# Shaping a minibinder against a DUF3806 domain

A leucine on a loop of the target, a DUF3806 domain-containing protein from Planctomycetota, lay at the heart of this site, offering both its side chain and its backbone to a 72-residue minibinder.

Target sequence: MDQKLKDLVRRKQKQSEGGPKIDWDERRDTYLKAVHDLYSRIEEVLAEPIEDHTVHRRRSSKDLTEDFIGTYAVDDLILWFGDEQVRFSPRGRNILGAEGRVDVIGERGVAHLIFDGATWRVIQSRQPTLRTAPLDEGVIADMFNSVMRD

Starting binder: SADDDMTYIIWKALQRIGEKKGINLSSKSMKSLVKKLKKEVKKKLLYIVLSDAKPELNRMVSDALDEWAKEQ

Predicted complex (target, then binder):
């Protein structure tokens, strides 16, 4: 085998030696399913106003690029409460201390959702310690109120 | 798990930045530095999107490598 090729192979082997073995494709696929389930939950909670056109919804595809995972497609969920927009924007899978993040962006602010490996939770505070709440209907309502105009 | 992901991310940063600094760590030293850095990240950068936190993580890794080299 050519010496330049041997040197390349040795260099790549050294770069990959040690550390935990992570299936990044599985990580991506789990995150994409979790995002899809989140949107289904939101649409379920808002089913009646969506059906009667009080609330409008749209999915919009975008690409995310993350270290180790690469580039993949994911949807934003966009809601209109009248003329006021709220956007659910996936921020990525590779979150230090969580297994995914979606931001909820309104005119007044941003709520942060993190996936803990099983459920989505809204971050209520990060200091002095991380406090989160599960996405029951009351928490979802409070979340929308926190990011929307009064 | 999020803990395994953090271990992997820190391990890769140590490899990459160590190469730039000409520092070649044994597996034992790598494991030790990963353990130390995980504690620091958990105190400081927990729940940050990696793409947003990357400069801070790189600085912490760089500082840890410099400290390790000084102690040799």
């Amino acid at each position: 085998m050519d010496q330049k090729l041997k040197d390349l192979v040795r260099r790549k082997q050294k770069q990959s030696e040690g550390g935990p073995k992570i299936d990044w494709d599985e990580r991506r696929d789990t995150y994409l399913k979790a995002v899809h389930d989140l949107y289904s939950r939101i649409e379920e909670v808002l089913a009646e106003p969506i059906e009667d056109h009080t609330v409008h919804r749209r999915r919009s595809s975008k690409d995310l690029t993350e270290d180790f995972i690469g580039t993949y497609a994911v949807d934003d969920l966009i809601l209109w409460f009248g003329d006021e927009q709220v956007r659910f924007s996936p921020r990525g899978r590779n979150i230090l201390g969580a297994e995914g993040r979606v931001d909820v962006i309104g005119e007044r602010g941003v709520a942060h959702l993190i996936f803990d490996g099983a459920t989505w939770r809204v971050i209520q505070s990060r200091q002095p310690t991380l406090r989160t709440a599960p996405l029951d209907e009351g928490v979802i309502a409070d979340m929308f109120n926190s990011v929307m105009r009064d | 798990s999020a803990d395994d992901d953090m271990t992997y991310i820190i391990w890769k940063a140590l490899q990459r930045i160590g190469e730039k600094k000409g520092i070649n760590l044994s597996s034992k030293s790598m494991k030790s530095l990963v353990k130390k850095l995980k504690k620091e990240v958990k105190k400081k950068l927990l729940y940050i999107v990696l793409s947003d936190a990357k400069p801070e993580l790189n600085r912490m890794v760089s500082d840890a490598l410099d400290e390790w080299a000084k102690e040799q």

That leucine was target Leu96. The binder approached it with helix 1, helix 2 and the loop leading into helix 3, while helix 1 also reached target Pro20, Ile22, Trp24 and Phe68. All structures and binding outcomes here were computed, not measured. Each design was made from, and compared with, the best one so far, called the baseline.

## Design 1: D5E

Binder Asp5, in helix 1, lay against target Trp24 and formed salt bridges with Arg27 and Arg93. In silico, D5E raised affinity greatly and became the baseline. Glutamate kept those contacts and added packing against Arg27, probably through its longer reach. Binder Ile9 and Lys12 lost packing, but the binder loop gained contacts with target Leu96, Arg101 and Arg126.

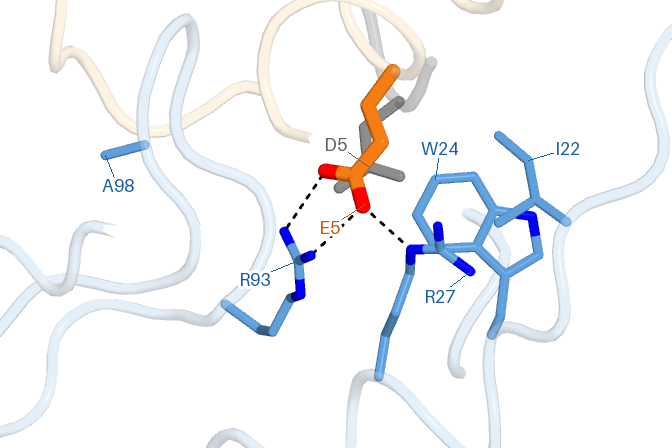
D5E, with the old side chain gray, the new one orange, and target residues including Trp24, Arg27 and Arg93 blue. Throughout, dashed lines are the polar contacts of just the one model drawn; the discussion ignores those that don't recur across predictions.

## Design 2: I48L

Ile48, in the binder loop, shared a backbone hydrogen bond with target Leu96. The I48L variant was predicted to engage the target far less strongly than the baseline and was dropped. It could not be placed reliably, so no contacts explained the loss.

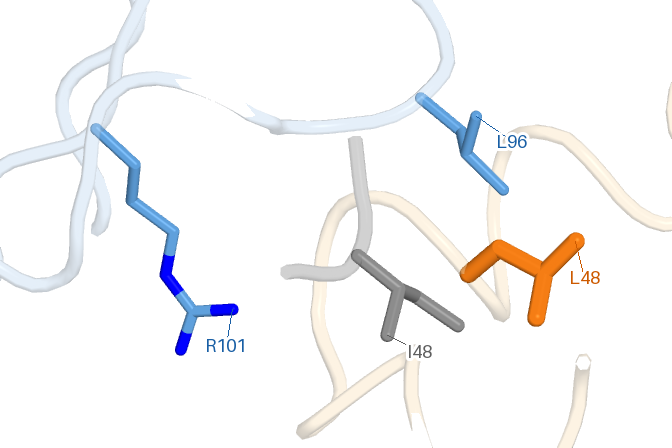
I48L beside target Leu96 and Arg101.

## Design 3: V49P

Val49, also in the binder loop, rested on target Arg91 and Ile95. Set against the baseline, V49P showed superior predicted binding and was kept. Proline additionally touched target Arg101, and its ring may have steadied the loop. Binder Gln15 and Glu19 also picked up polar contacts with target Gln15 and Lys12, respectively.

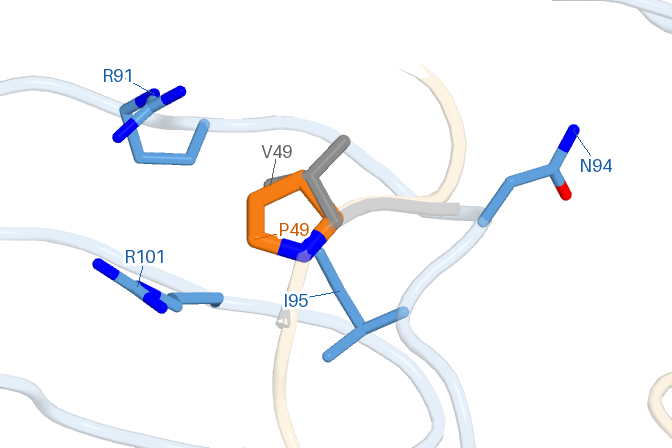
V49P with target Arg91, Asn94, Ile95 and Arg101.

## Design 4: E19K+L50Y

Binder Glu19, in helix 1, paired with target Lys12, while binder Leu50, in helix 3, met target Asn94 through packing and a backbone hydrogen bond. E19K+L50Y left computed affinity about the same and was not adopted. Tyrosine added contacts with target Asp67 and Phe68, while Lys19 lost the salt bridge. The effects may have cancelled, or both been small.

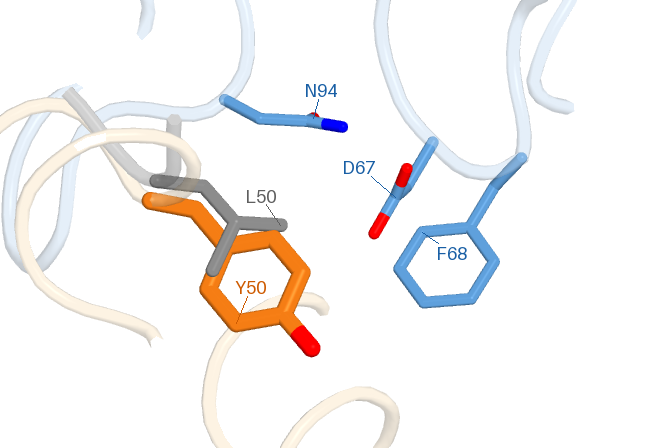
L50Y with target Asp67, Phe68 and Asn94.

## Design 5: I48R

Binder Ile48 held target Leu96 through its backbone. The I48R variant was modelled as binding about as strongly as the baseline, which stood. Arginine preserved that bond. The contacts of binder Gln15 and Glu19 disappeared, suggesting that they contributed little.

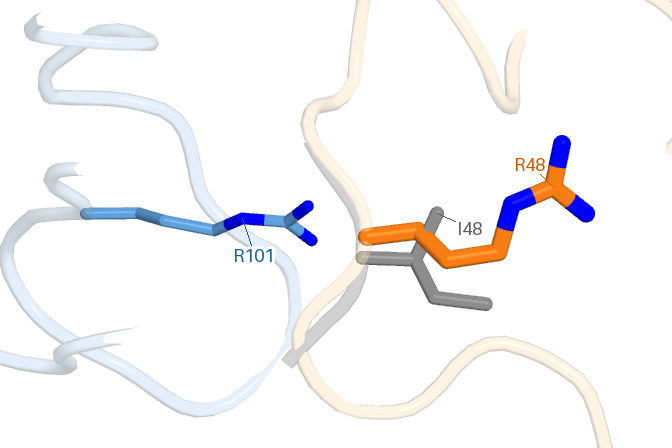
I48R near target Arg101.

## Design 6: A2Y+T7M

In helix 1, binder Ala2 nestled against target Gly97 and Ala98, its backbone bonding to Glu99, while binder Thr7 touched target Pro20. Predicted binding of A2Y+T7M was inferior, and the pair was discarded. Tyrosine packed against all three of alanine's partners but lost the hydrogen bond, and methionine found no stable contact. Either mutation could have been responsible.

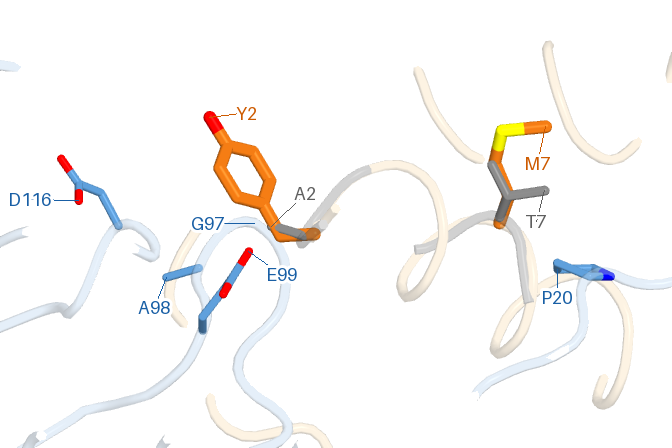
A2Y+T7M with target Pro20, Gly97, Ala98 and Glu99.

## Design 7: Y8A

Binder Tyr8, in helix 1, spanned target Pro20, Ile22, Trp24 and Phe68. In silico, Y8A lowered affinity and was rejected. Alanine reached only Pro20, so the ring was probably needed to cover this hydrophobic patch.

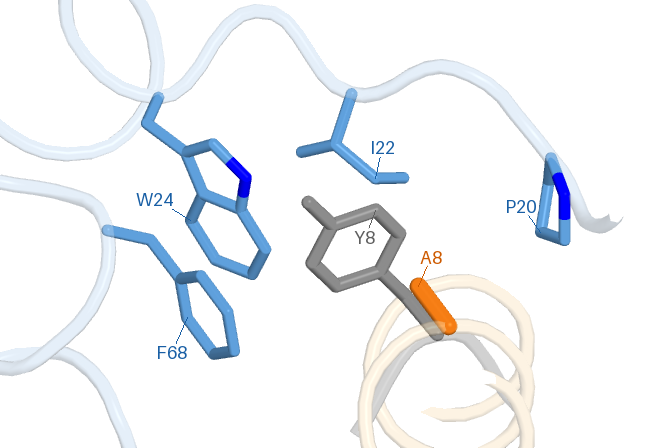
Y8A with target Pro20, Ile22, Trp24 and Phe68.

## Design 8: L46F

The backbone of Leu46, in the binder loop, hydrogen-bonded to target Arg126. The L46F variant was predicted to bind less strongly, leaving the baseline in place. Phenylalanine kept the bond and reached target Gly97 and Leu130, but binder Met6 came off target Leu96. The ring may have disturbed more valuable packing than it supplied.

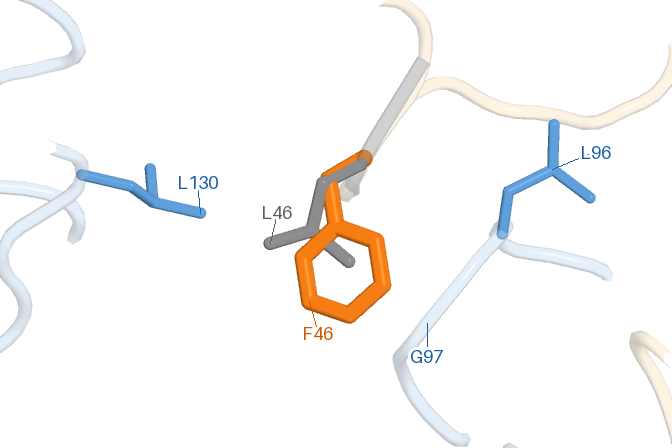
L46F with target Leu96, Gly97 and Leu130.

## Design 9: D4R+Q15E

In helix 1, binder Asp4 only grazed target Pro20 and Ile22, and binder Gln15 bonded to the backbone of target Gln15. Against the baseline, D4R+Q15E gave superior modelled binding, and both mutations were carried forward. Arg4 lay along target Ile22 and hydrogen-bonded to the Lys21 backbone, despite the like charge of Arg27 nearby. Binder Glu15 had no lasting contact. The new packing was a plausible cause, but neither mutation was tried alone.

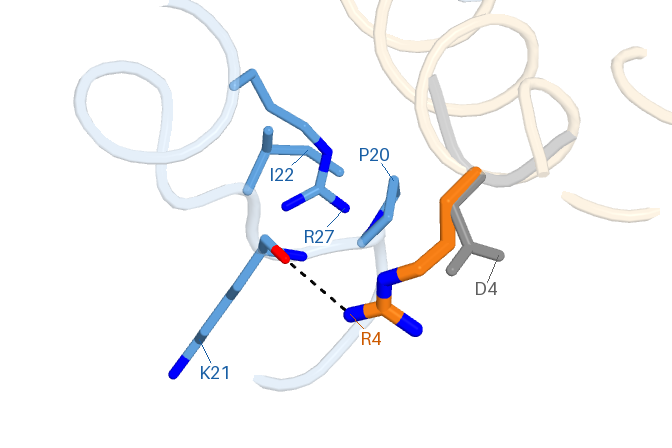
D4R with target Pro20, Lys21, Ile22 and Arg27.

## Design 10: L46I

Binder Leu46 still offered its backbone to target Arg126. L46I did not appreciably alter computed affinity and was set aside. Isoleucine kept the bond and, like phenylalanine, touched target Leu130, but left binder Met6 in contact. Reaching Leu130 from here seemed to add little.

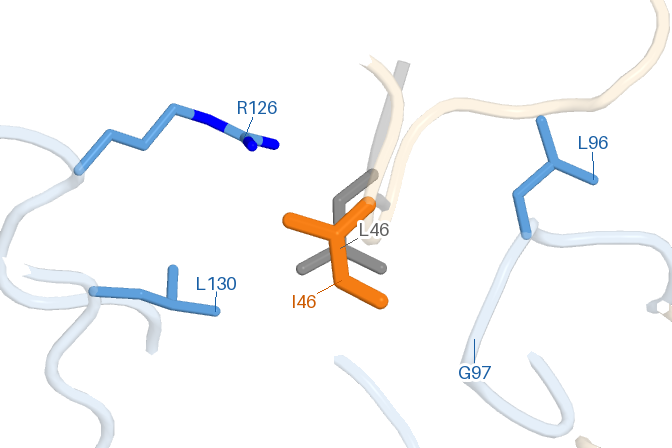
L46I with target Leu96, Gly97, Arg126 and Leu130.

## Design 11: V41M+L45I

Binder Val41, in helix 2, and Leu45, in the loop, both pressed on target Leu96. The V41M+L45I variant was predicted to engage far less strongly and was dropped. Both replacements still touched Leu96, but binder Met6 no longer did. This suggested a shape-sensitive pocket, without showing which mutation upset it.

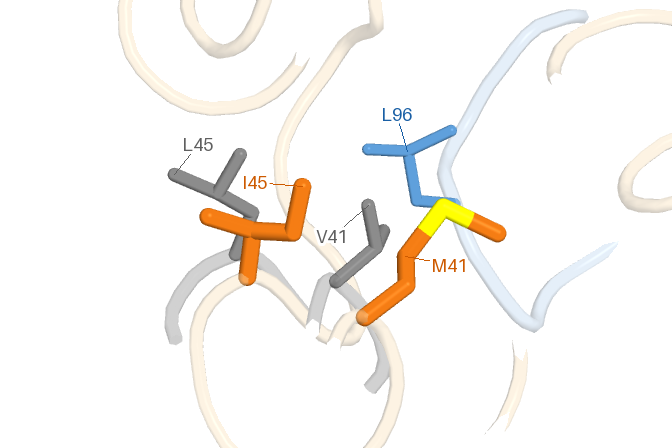
V41M+L45I around target Leu96.

## Design 12: I48W

Binder Ile48 remained paired, backbone to backbone, with target Leu96. Predicted binding of I48W was indistinguishable from the baseline, which was retained. The bond survived, as it had with arginine. Tolerance of two such different side chains pointed to a mainly backbone role, leaving the leucine result unexplained.

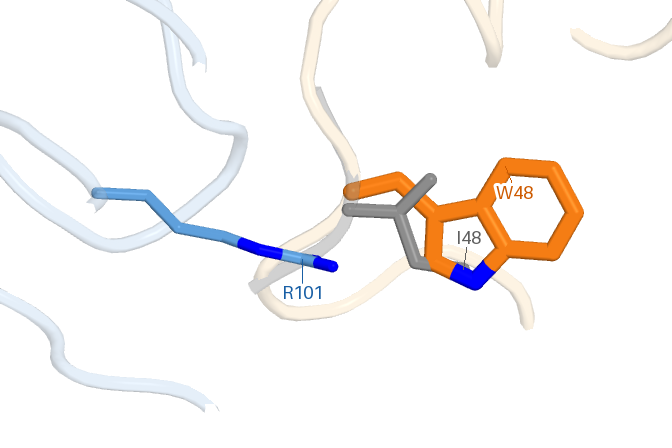
I48W near target Arg101.

## Design 13: R4H+E5R

Binder Arg4 contacted target Lys21 and Ile22, while binder Glu5 lay on target Trp24 and bridged Arg27 and Arg93. In silico, R4H+E5R lowered affinity sharply and was rejected. Histidine scarcely reached the target. Arg5 found new partners, including target Glu99, but gave up both original salt bridges and put positive charge beside Arg93. Charge reversal was the likely problem, although it was not isolated.

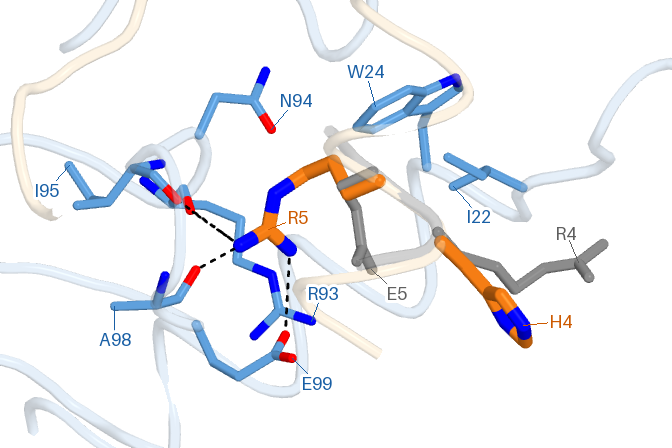
R4H+E5R with target Ile22, Trp24, Arg93 and Glu99.

## Design 14: W11Y

Binder Trp11, in helix 1, covered target Gly18, Gly19 and Pro20. The W11Y variant was expected to bind about as strongly as the baseline and was not taken up. Tyrosine lost Gly18, and binder Arg4 lost its hydrogen bond. A smaller ring apparently sufficed against this stretch.

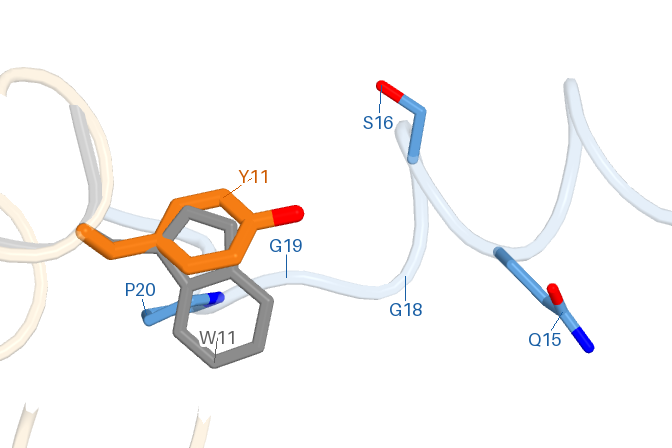
W11Y with target Gly18, Gly19 and Pro20.

## Design 15: R4K

Binder Arg4 touched target Ile22 and bonded to the Lys21 backbone. Modelled binding of R4K could not be told from the baseline, so arginine stayed. Lysine kept the packing without the bond, suggesting that a long, positive side chain was enough.

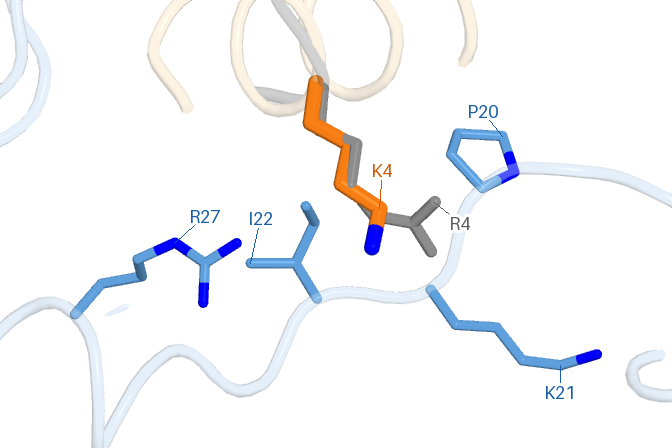
R4K with target Pro20, Lys21, Ile22 and Arg27.

## Design 16: D52Y

Binder Asp52, in helix 3, formed a salt bridge with target Arg91. D52Y left predicted affinity essentially unchanged, and the baseline held. Tyrosine merely brushed Arg91, and binder Pro49 lost contact with it, so this arginine was probably a minor anchor.

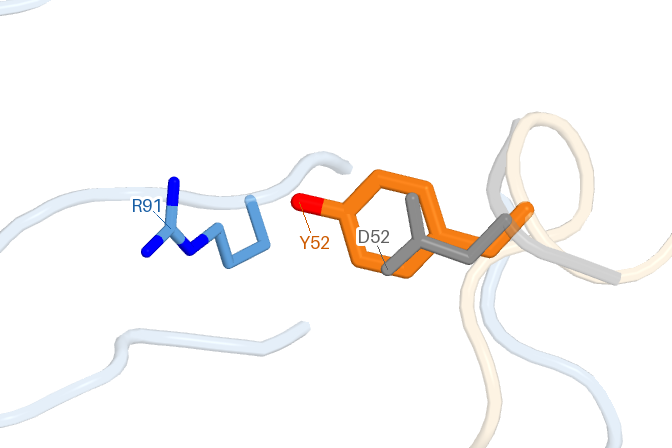
D52Y beside target Arg91.

## Design 17: I9E

Binder Ile9, in helix 1, leaned on target Leu96 in this baseline. The I9E variant was predicted to engage less strongly and was discarded. Glutamate made no persistent contact, and binder Arg4 and Glu5 each lost interactions, although binder Leu50 and Ala53 now touched Leu96. A charge probably suited this hydrophobic spot poorly.

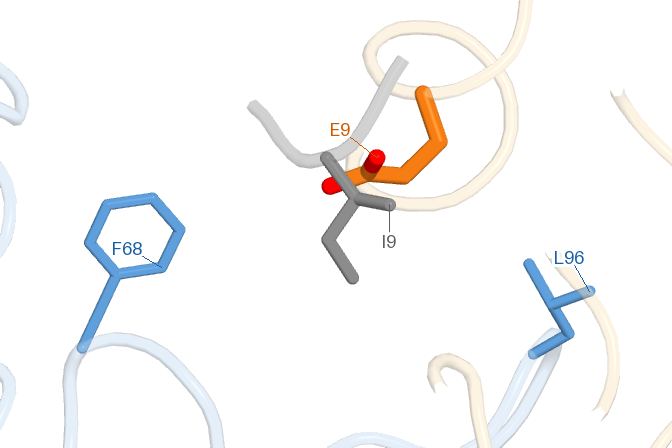
I9E with target Phe68 and Leu96.

## What the target wants

The best design combined D4R+E5's parent mutation D5E with Q15E and V49P, and its confidently modelled interface was predicted to bind far better than the start.

Final binder: SADREMTYIIWKALERIGEKKGINLSSKSMKSLVKKLKKEVKKKLLYIPLSDAKPELNRMVSDALDEWAKEQ

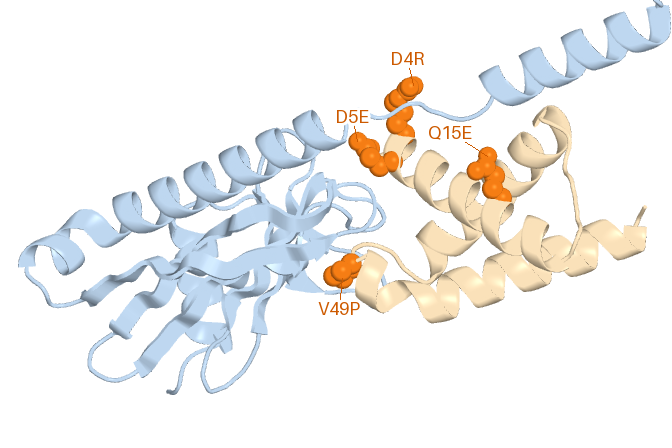
The final complex, with the target pale blue, the binder pale orange and the side chains of D4R+D5E+Q15E+V49P as orange spheres.

The predictions favored glutamate at binder position 5, bridging target Arg27 and Arg93, an aromatic ring at position 8 for the patch around target Trp24, and proline at 49. They also favored keeping binder Met6, Ile9, Val41 and Leu45 as a hydrophobic pocket around target Leu96, with the backbone of binder residues 47, 48 and 50 bonded to the target loop. Less certainly, they favored a long, positive side chain at binder position 4 and a small one at 2.

Binder positions 11 and 52 tolerated tyrosine. The changes to avoid, by these predictions, were leucine at 48, phenylalanine at 46, negative charge at 9, trimming Tyr8, reshaping 41 and 45 together and, probably, positive charge at 5.